# Mutating a minibinder against an archaeal glutaredoxin family protein

Target, a glutaredoxin family protein from Candidatus Bathyarchaeota archaeon: METVIVDGTNTKNKVFLYTLSTCGWCKKLRELLSENSVRYEYMELDKATREDQLEAVEELKARKLPVAFPITVINDETVIQGFKKDELVGALGL

Starting minibinder, 87 residues: GVSYDELIEKLKDFLSGYLEEEMKEKAYKPMDKVRDEFIKEGDDDIEYFKFLILIVLNNFFSQHPLGDFEKYLKIVKAVNKFLDEII

The two are predicted to dock like this:
Amino acid sequence: METVIVDGTNTKNKVFLYTLSTCGWCKKLRELLSENSVRYEYMELDKATREDQLEAVEELKARKLPVAFPITVINDETVIQGFKKDELVGALGL
Amino acid sequence: GVSYDELIEKLKDFLSGYLEEEMKEKAYKPMDKVRDEFIKEGDDDIEYFKFLILIVLNNFFSQHPLGDFEKYLKIVKAVNKFLDEII
């Protein structure tokens, strides 16, 4: 899967984002993480290959999540769908 | 199975309740492009079609007349549910 790593000094959690390149709320999420120096990895699903897109769809189906962005996966287990600032701050200990 | 033309027309009918008249062309045109490409290529992967439709609608609703994240998310979740029900 083609992803982007954004470095940061806060590596307390493994943070992965499913995003769209044109999504304003995805931009706000990335700004929140960077303002708190959180290291994270993200994929722009609208620019991904068909193979990677289908893998992401299967993952969302397995988690019973609708296709809506952004999606934050923390430590491979906790999932927050949407730009839910208070929930993100709490889950990441920010 | 379900024709792509039929899916797009049902989806447009559903979306009409969420869109001001002046925004309909901007919302529907990317959907029409996805439909036309699948028909042209003979692509019969309905799950991938559904995914691409959701992508273009997520792009639209994240940028157009919605400055409210909660409203954006509510609409996109409703679209997800609608597409799951008509397939």

The target's site includes a helical face carrying Arg50, Gln53, Leu54, Val57 and Lys61, the stretch from Leu20 to Trp25, and loops at Pro66–Pro70 and Gly82–Phe83. The binder meets it mainly through its own helices 3 and 4.

All complexes described here are computed models, so contacts and binding outcomes alike are predictions, not measurements. Each mutant is made from, and compared with, the best design so far, called the parent.

## Mutant 1

Q: What does F51N + N58D + N59D do in binder helix 3?

A: It ranks far worse. In the parent, Phe51 rests against target Leu45, Gln53 and Val57, while Asn58 and Asn59 hydrogen-bond to the target's Val67 backbone and Thr22, respectively. The mutant cannot be placed reliably. Losing an aromatic ring and burying negative charges are both plausible costs, but their effects cannot be separated.

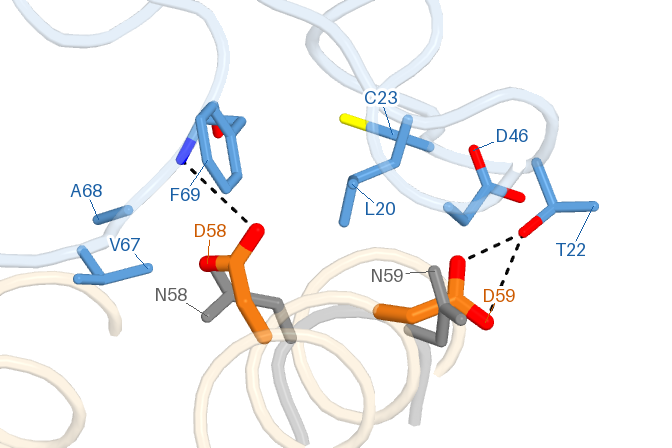
N58D and N59D, with old side chains gray and new ones orange, near target Leu20, Thr22, Val67 and Phe69 in blue. Throughout, dashed lines are the polar contacts of just the one model drawn; the text counts only contacts that most of the models share.

## Mutant 2

Q: How does the larger ring of Y48W fare in helix 3?

A: Predicted affinity falls. Like the tyrosine, binder Trp48 lies against target Arg50, Gln53 and Leu54, but the hydrogen bond to Gln53 disappears. This suggests that the tyrosine hydroxyl supplies something extra ring surface cannot replace.

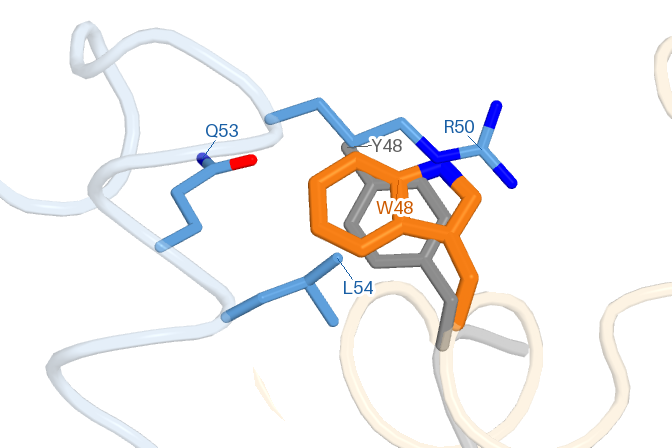
Y48W beside target Arg50, Gln53 and Leu54.

## Mutant 3

Q: What follows from F69I + Y72G in helix 4?

A: The mutant is far less likely to bind, by the model, and has no dependable docked arrangement. The parent's Phe69 touches target Trp25, Gly82 and Phe83, and its Tyr72 meets target Trp25 and hydrogen-bonds to the backbone of target Phe69. Removing both rings probably empties this patch, and glycine may also loosen the helix.

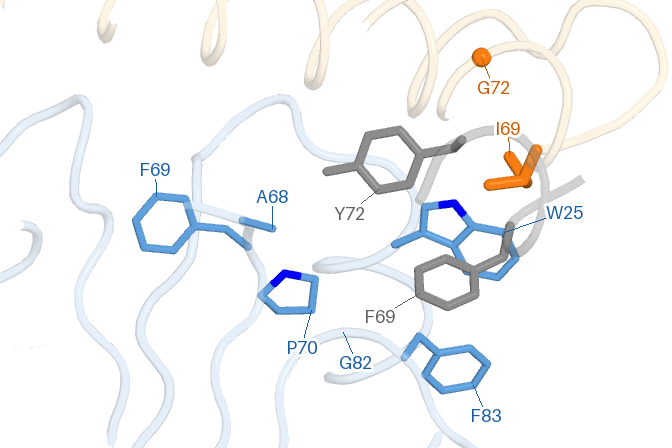
F69I and Y72G with target Trp25, Phe69, Gly82 and Phe83.

## Mutant 4

Q: How does E25K + Y48W + D68S compare with the parent?

A: It ranks worse. Binder position 25, in helix 2, makes no lasting target contact either way, and loop position 68 still only grazes target Trp25. Binder Trp48 again lacks the hydrogen bond to target Gln53. The binder's Glu47 also loses its salt bridge to target Lys61, and its Phe51 leaves target Leu45. Y48W, deleterious alone, could account for the result.

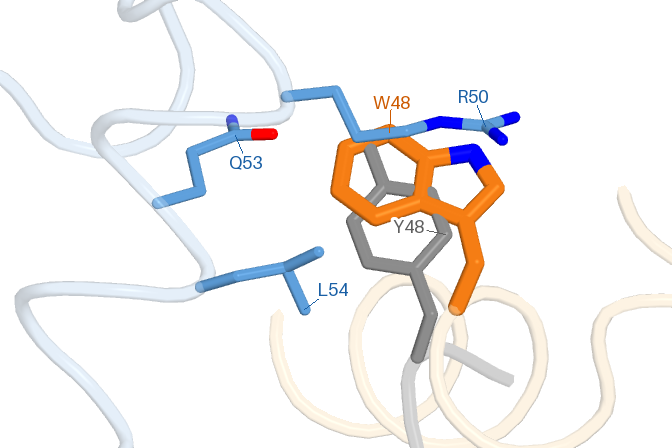
Y48W against target Arg50, Gln53 and Leu54.

## Mutant 5

Q: What is the effect of Y48L + Q63L + F69M?

A: It is predicted to be neutral, so the parent stays. Binder Leu48 keeps target Arg50 and Leu54 but gives up Gln53. Binder position 63 still just brushes target Thr22, and Met69 takes over the phenylalanine's contacts. Elsewhere, binder Asn58 gains a hydrogen bond to the backbone of target Phe69. Gains and losses may be cancelling.

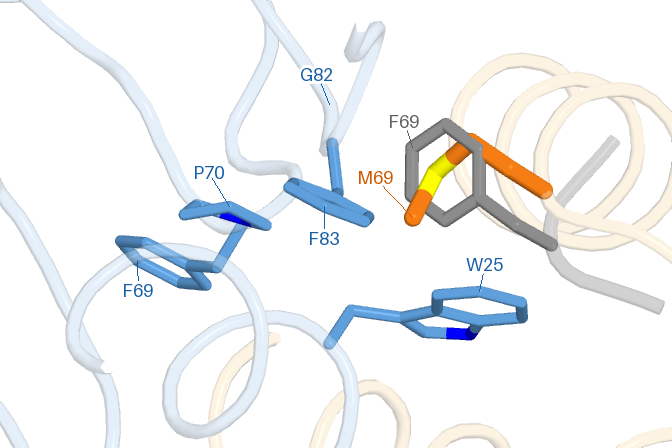
F69M among target Trp25, Gly82 and Phe83.

## Mutant 6

Q: Where does E47P + Y48F rank?

A: It ranks worse than the parent. Binder Pro47 forfeits the salt bridge with target Lys61. Binder Phe48 preserves the ring's packing but has no hydroxyl to offer target Gln53. Either polar loss could matter, as could placing proline in helix 3.

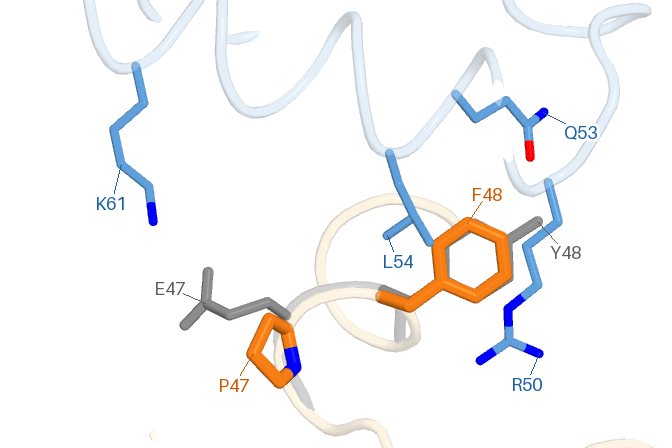
E47P and Y48F near target Arg50, Gln53, Leu54 and Lys61.

## Mutant 7

Q: What happens with N58R + N59V + D68E?

A: Predicted affinity falls steeply, and no trustworthy complex emerges. The parent's two compact asparagines hydrogen-bond to the target's Val67 backbone and Thr22, whereas its Asp68 hardly reaches the target. Arginine may be too long for this space, and valine's side chain cannot hydrogen-bond.

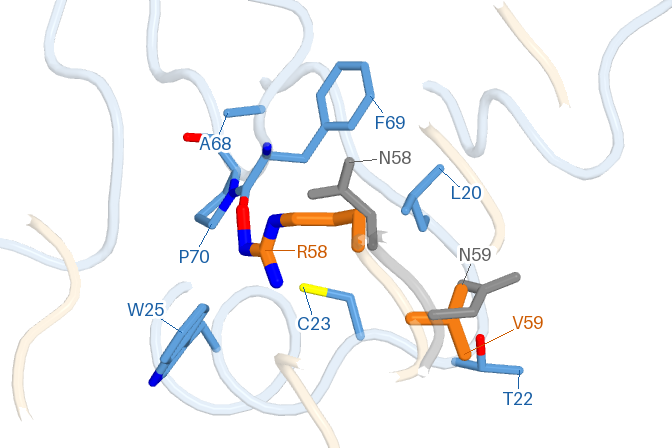
N58R and N59V with target Leu20, Thr22, Cys23 and Phe69.

## Mutant 8

Q: What does D68E do alone?

A: The ranking is about the same, and the mutation is not kept. Either acidic side chain in this binder loop merely skims target Trp25. That points to the asparagine replacements as the likely trouble in mutant 7.

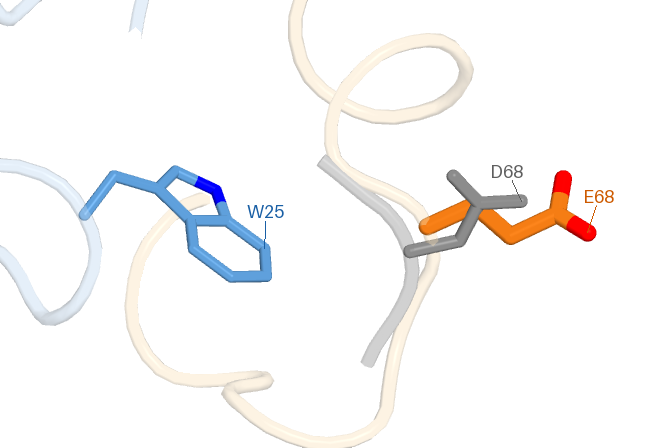
D68E next to target Trp25.

## Mutant 9

Q: How does F69M fare by itself?

A: Predicted affinity rises, and this mutant becomes the parent. Binder Met69 touches the same target Trp25, Gly82 and Phe83, so the contacts alone do not explain the gain. Flexible methionine may settle between those residues more comfortably than a rigid ring. In mutant 5, the accompanying mutations apparently offset this benefit.

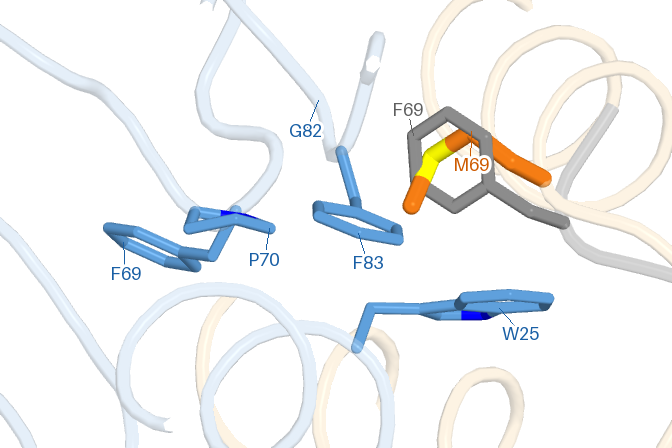
F69M beside target Trp25, Gly82 and Phe83.

## Mutant 10

Q: What is predicted for Q63N + K77F?

A: The pair is predicted to be beneficial and is carried forward. In binder helix 3, Asn63 turns a simple contact with target Thr22 into a hydrogen bond to its backbone. In helix 4, Phe77 retains target Pro66 and adds Ala68, nonpolar neighbours that should suit a ring better than a charged lysine. Binder Asn58 also gains a hydrogen bond to the target's Phe69 backbone. Neither mutation can be credited alone.

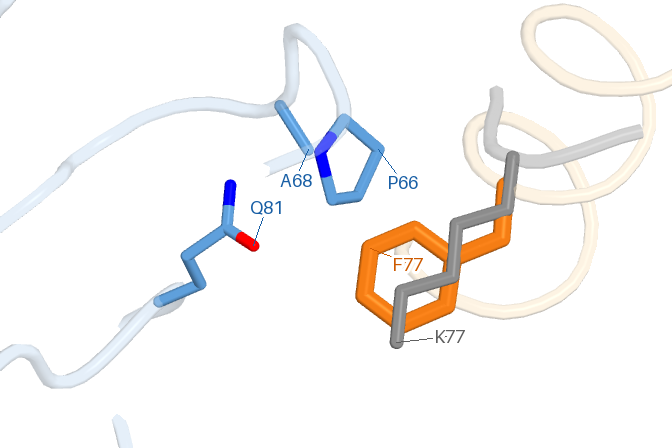
K77F with target Pro66, Ala68 and Gln81.

## Mutant 11

Q: How does L73M in helix 4 affect predicted affinity?

A: It stays about level, and the parent is retained. Binder Met73 reaches target Ala68 as well as Gly82, which leucine already touches, and binder Phe77 picks up target Gln81. Additional contacts do not necessarily improve a design.

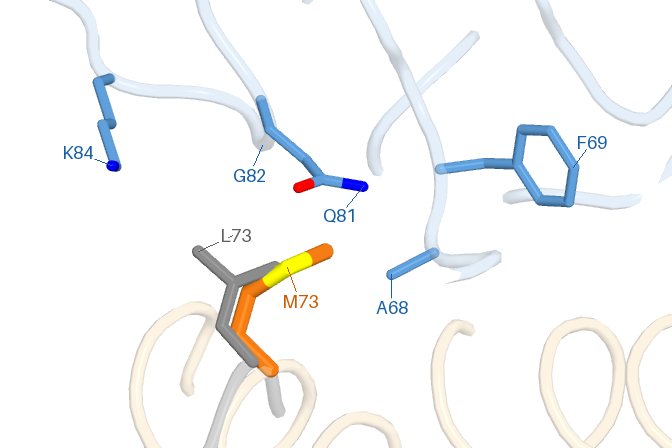
L73M near target Ala68, Gln81 and Gly82.

## Mutant 12

Q: What does Y48S + I55L + N59I do along helix 3?

A: It ranks far worse. The small binder Ser48 loses the tyrosine's packing and hydrogen bond. Binder Leu55 keeps target Leu45 and Phe69 but trades Leu20 and Asp46 for Gln53. Binder Ile59 cannot hydrogen-bond to target Thr22 and instead sets a nonpolar group against acidic Asp46.

The binder also loses the Asp45 salt bridge to target Arg50 and both hydrogen bonds gained in mutant 10, suggesting that the whole helix sits differently.

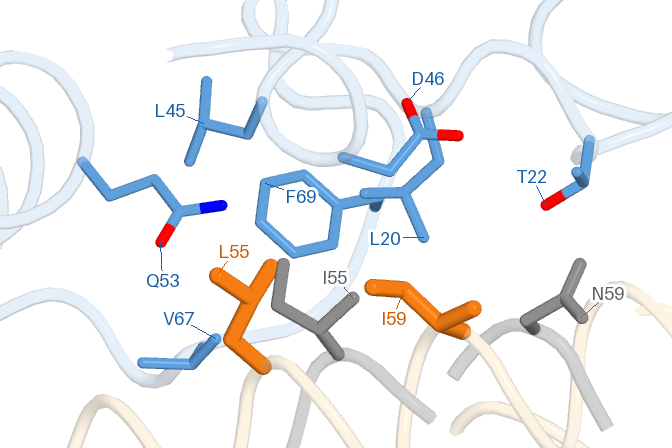
I55L and N59I among target Leu20, Thr22, Leu45, Asp46, Gln53 and Phe69.

## Mutant 13

Q: How does Y48W behave in the present parent?

A: It is again predicted to be deleterious. Binder Trp48 stays against target Arg50 and Leu54, but now loses its packing with Gln53 along with the hydrogen bond. The preference for tyrosine survives the changes elsewhere.

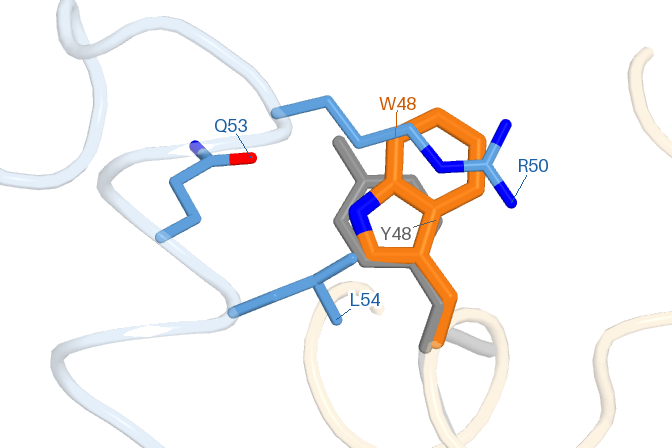
Y48W with target Arg50, Gln53 and Leu54.

## Mutant 14

Q: What comes of D43Q + F51H?

A: Binding becomes far less likely, by the model. Uncharged Gln43, in a binder loop, drops the salt bridge to target Arg50. Binder His51 touches target Leu54 and Val57, where phenylalanine spans Leu45, Gln53, Val57 and Val67. A polar ring probably suits this largely hydrophobic patch poorly, though the two mutations are not tested separately.

Other contacts shift too: target Lys61 pairs with binder Asp84 instead of Glu47, and binder Ile55 exchanges target Leu20 for Gln53.

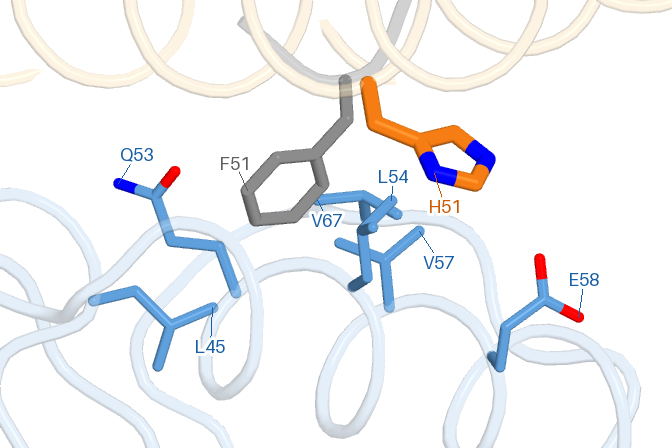
F51H near target Leu45, Gln53, Leu54, Val57 and Val67.

## Mutant 15

Q: Where does F51L + G67F + L73M rank?

A: It ranks better and becomes the parent. Binder Leu51 keeps only target Gln53 and Val57, but remains hydrophobic. Binder Phe67, like the loop glycine it replaces, scarcely meets target Trp25. The binder's Met73 adds target Ala68, its Phe77 reaches target Gln81, and its Ser62 backbone gains a hydrogen bond to target Trp25. Since L73M alone is neutral, the gain probably involves one or both of the other mutations.

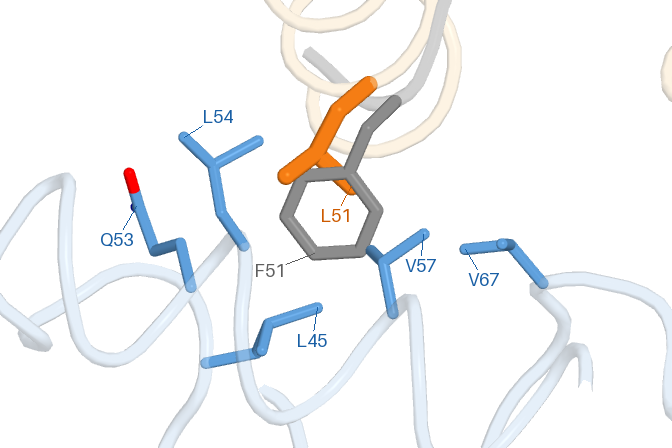
F51L beside target Leu45, Gln53, Val57 and Val67.

## Mutant 16

Q: What is the result of Y48W + H64P?

A: Predicted affinity falls. Binder Trp48 loses target Leu54 and the hydrogen bond to Gln53. In a binder loop, Pro64 makes new contact with target Gly24 and Trp25, while binder Ser62 moves its backbone hydrogen bond from Trp25 to Gly24. Any benefit from proline seems insufficient to offset tryptophan.

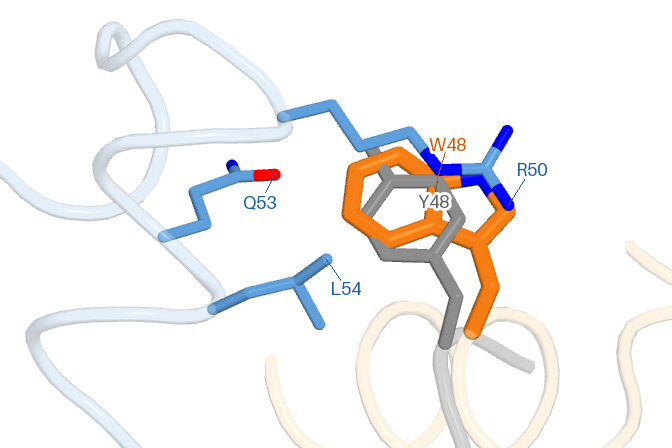
Y48W alongside target Arg50, Gln53 and Leu54.

## Mutant 17

Q: What does E47K do in helix 3?

A: The mutant ranks worse. Binder Lys47 cannot form the salt bridge to target Lys61 and only grazes target Leu54 and Glu58. The binder also loses packing from Tyr48 to target Gln53 and from Ile55 to target Leu45, plus the Ser62 hydrogen bond to target Trp25. Together with mutant 6, this suggests a preference for negative charge here.

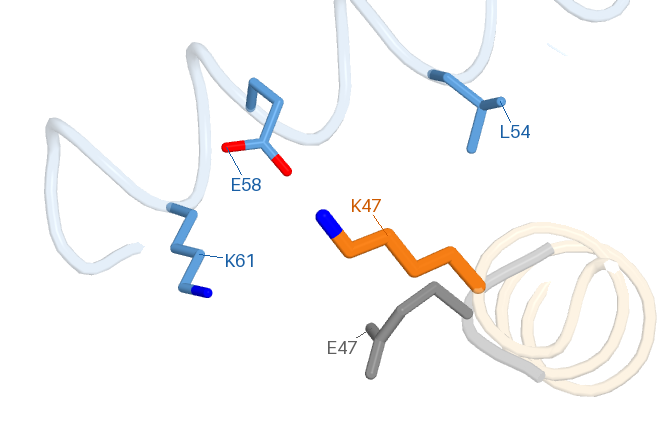
E47K with target Leu54, Glu58 and Lys61.

## The resulting design

The best design is mutant 15, which carries F51L + Q63N + G67F + F69M + L73M + K77F relative to the start. It ranks far better than the starting binder, and its interface is predicted with confidence.

Final sequence: GVSYDELIEKLKDFLSGYLEEEMKEKAYKPMDKVRDEFIKEGDDDIEYFKLLILIVLNNFFSNHPLFDMEKYMKIVFAVNKFLDEII

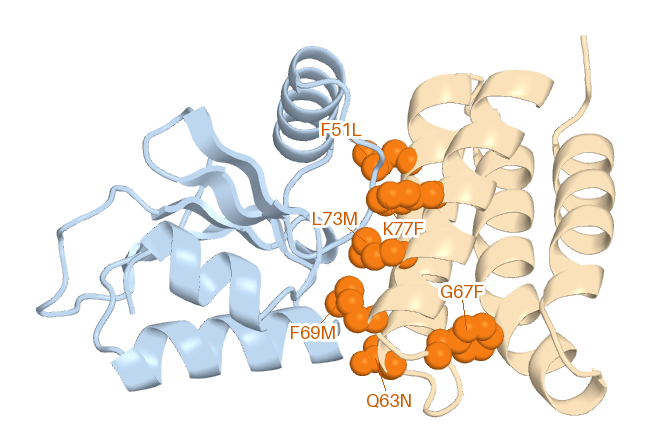
The whole final complex, with the target pale blue, the binder pale orange and side chains that differ from the start as orange spheres.

## What this target wants from a binder

At the target's helical face, the predictions favor acidic partners: binder Asp43 and Asp45 for target Arg50, and binder Glu47 for target Lys61. Binder position 48 does best as tyrosine, which both packs and hydrogen-bonds to target Gln53.

Further along binder helix 3, they favor hydrophobic Leu51 and Ile55, followed by short amides at 58, 59 and 63 that hydrogen-bond around target Val67 and Thr22. In binder helix 4, Met69 and Tyr72 cover target Trp25, while nonpolar Phe77 lies over target Pro66 and Ala68.

The predictions argue directly against binder Trp48 and Lys47. On the evidence of combined mutations only, they also discourage polar residues at 51, charged ones at 58, replacing Asn59, and stripping the rings from 69 and 72 together.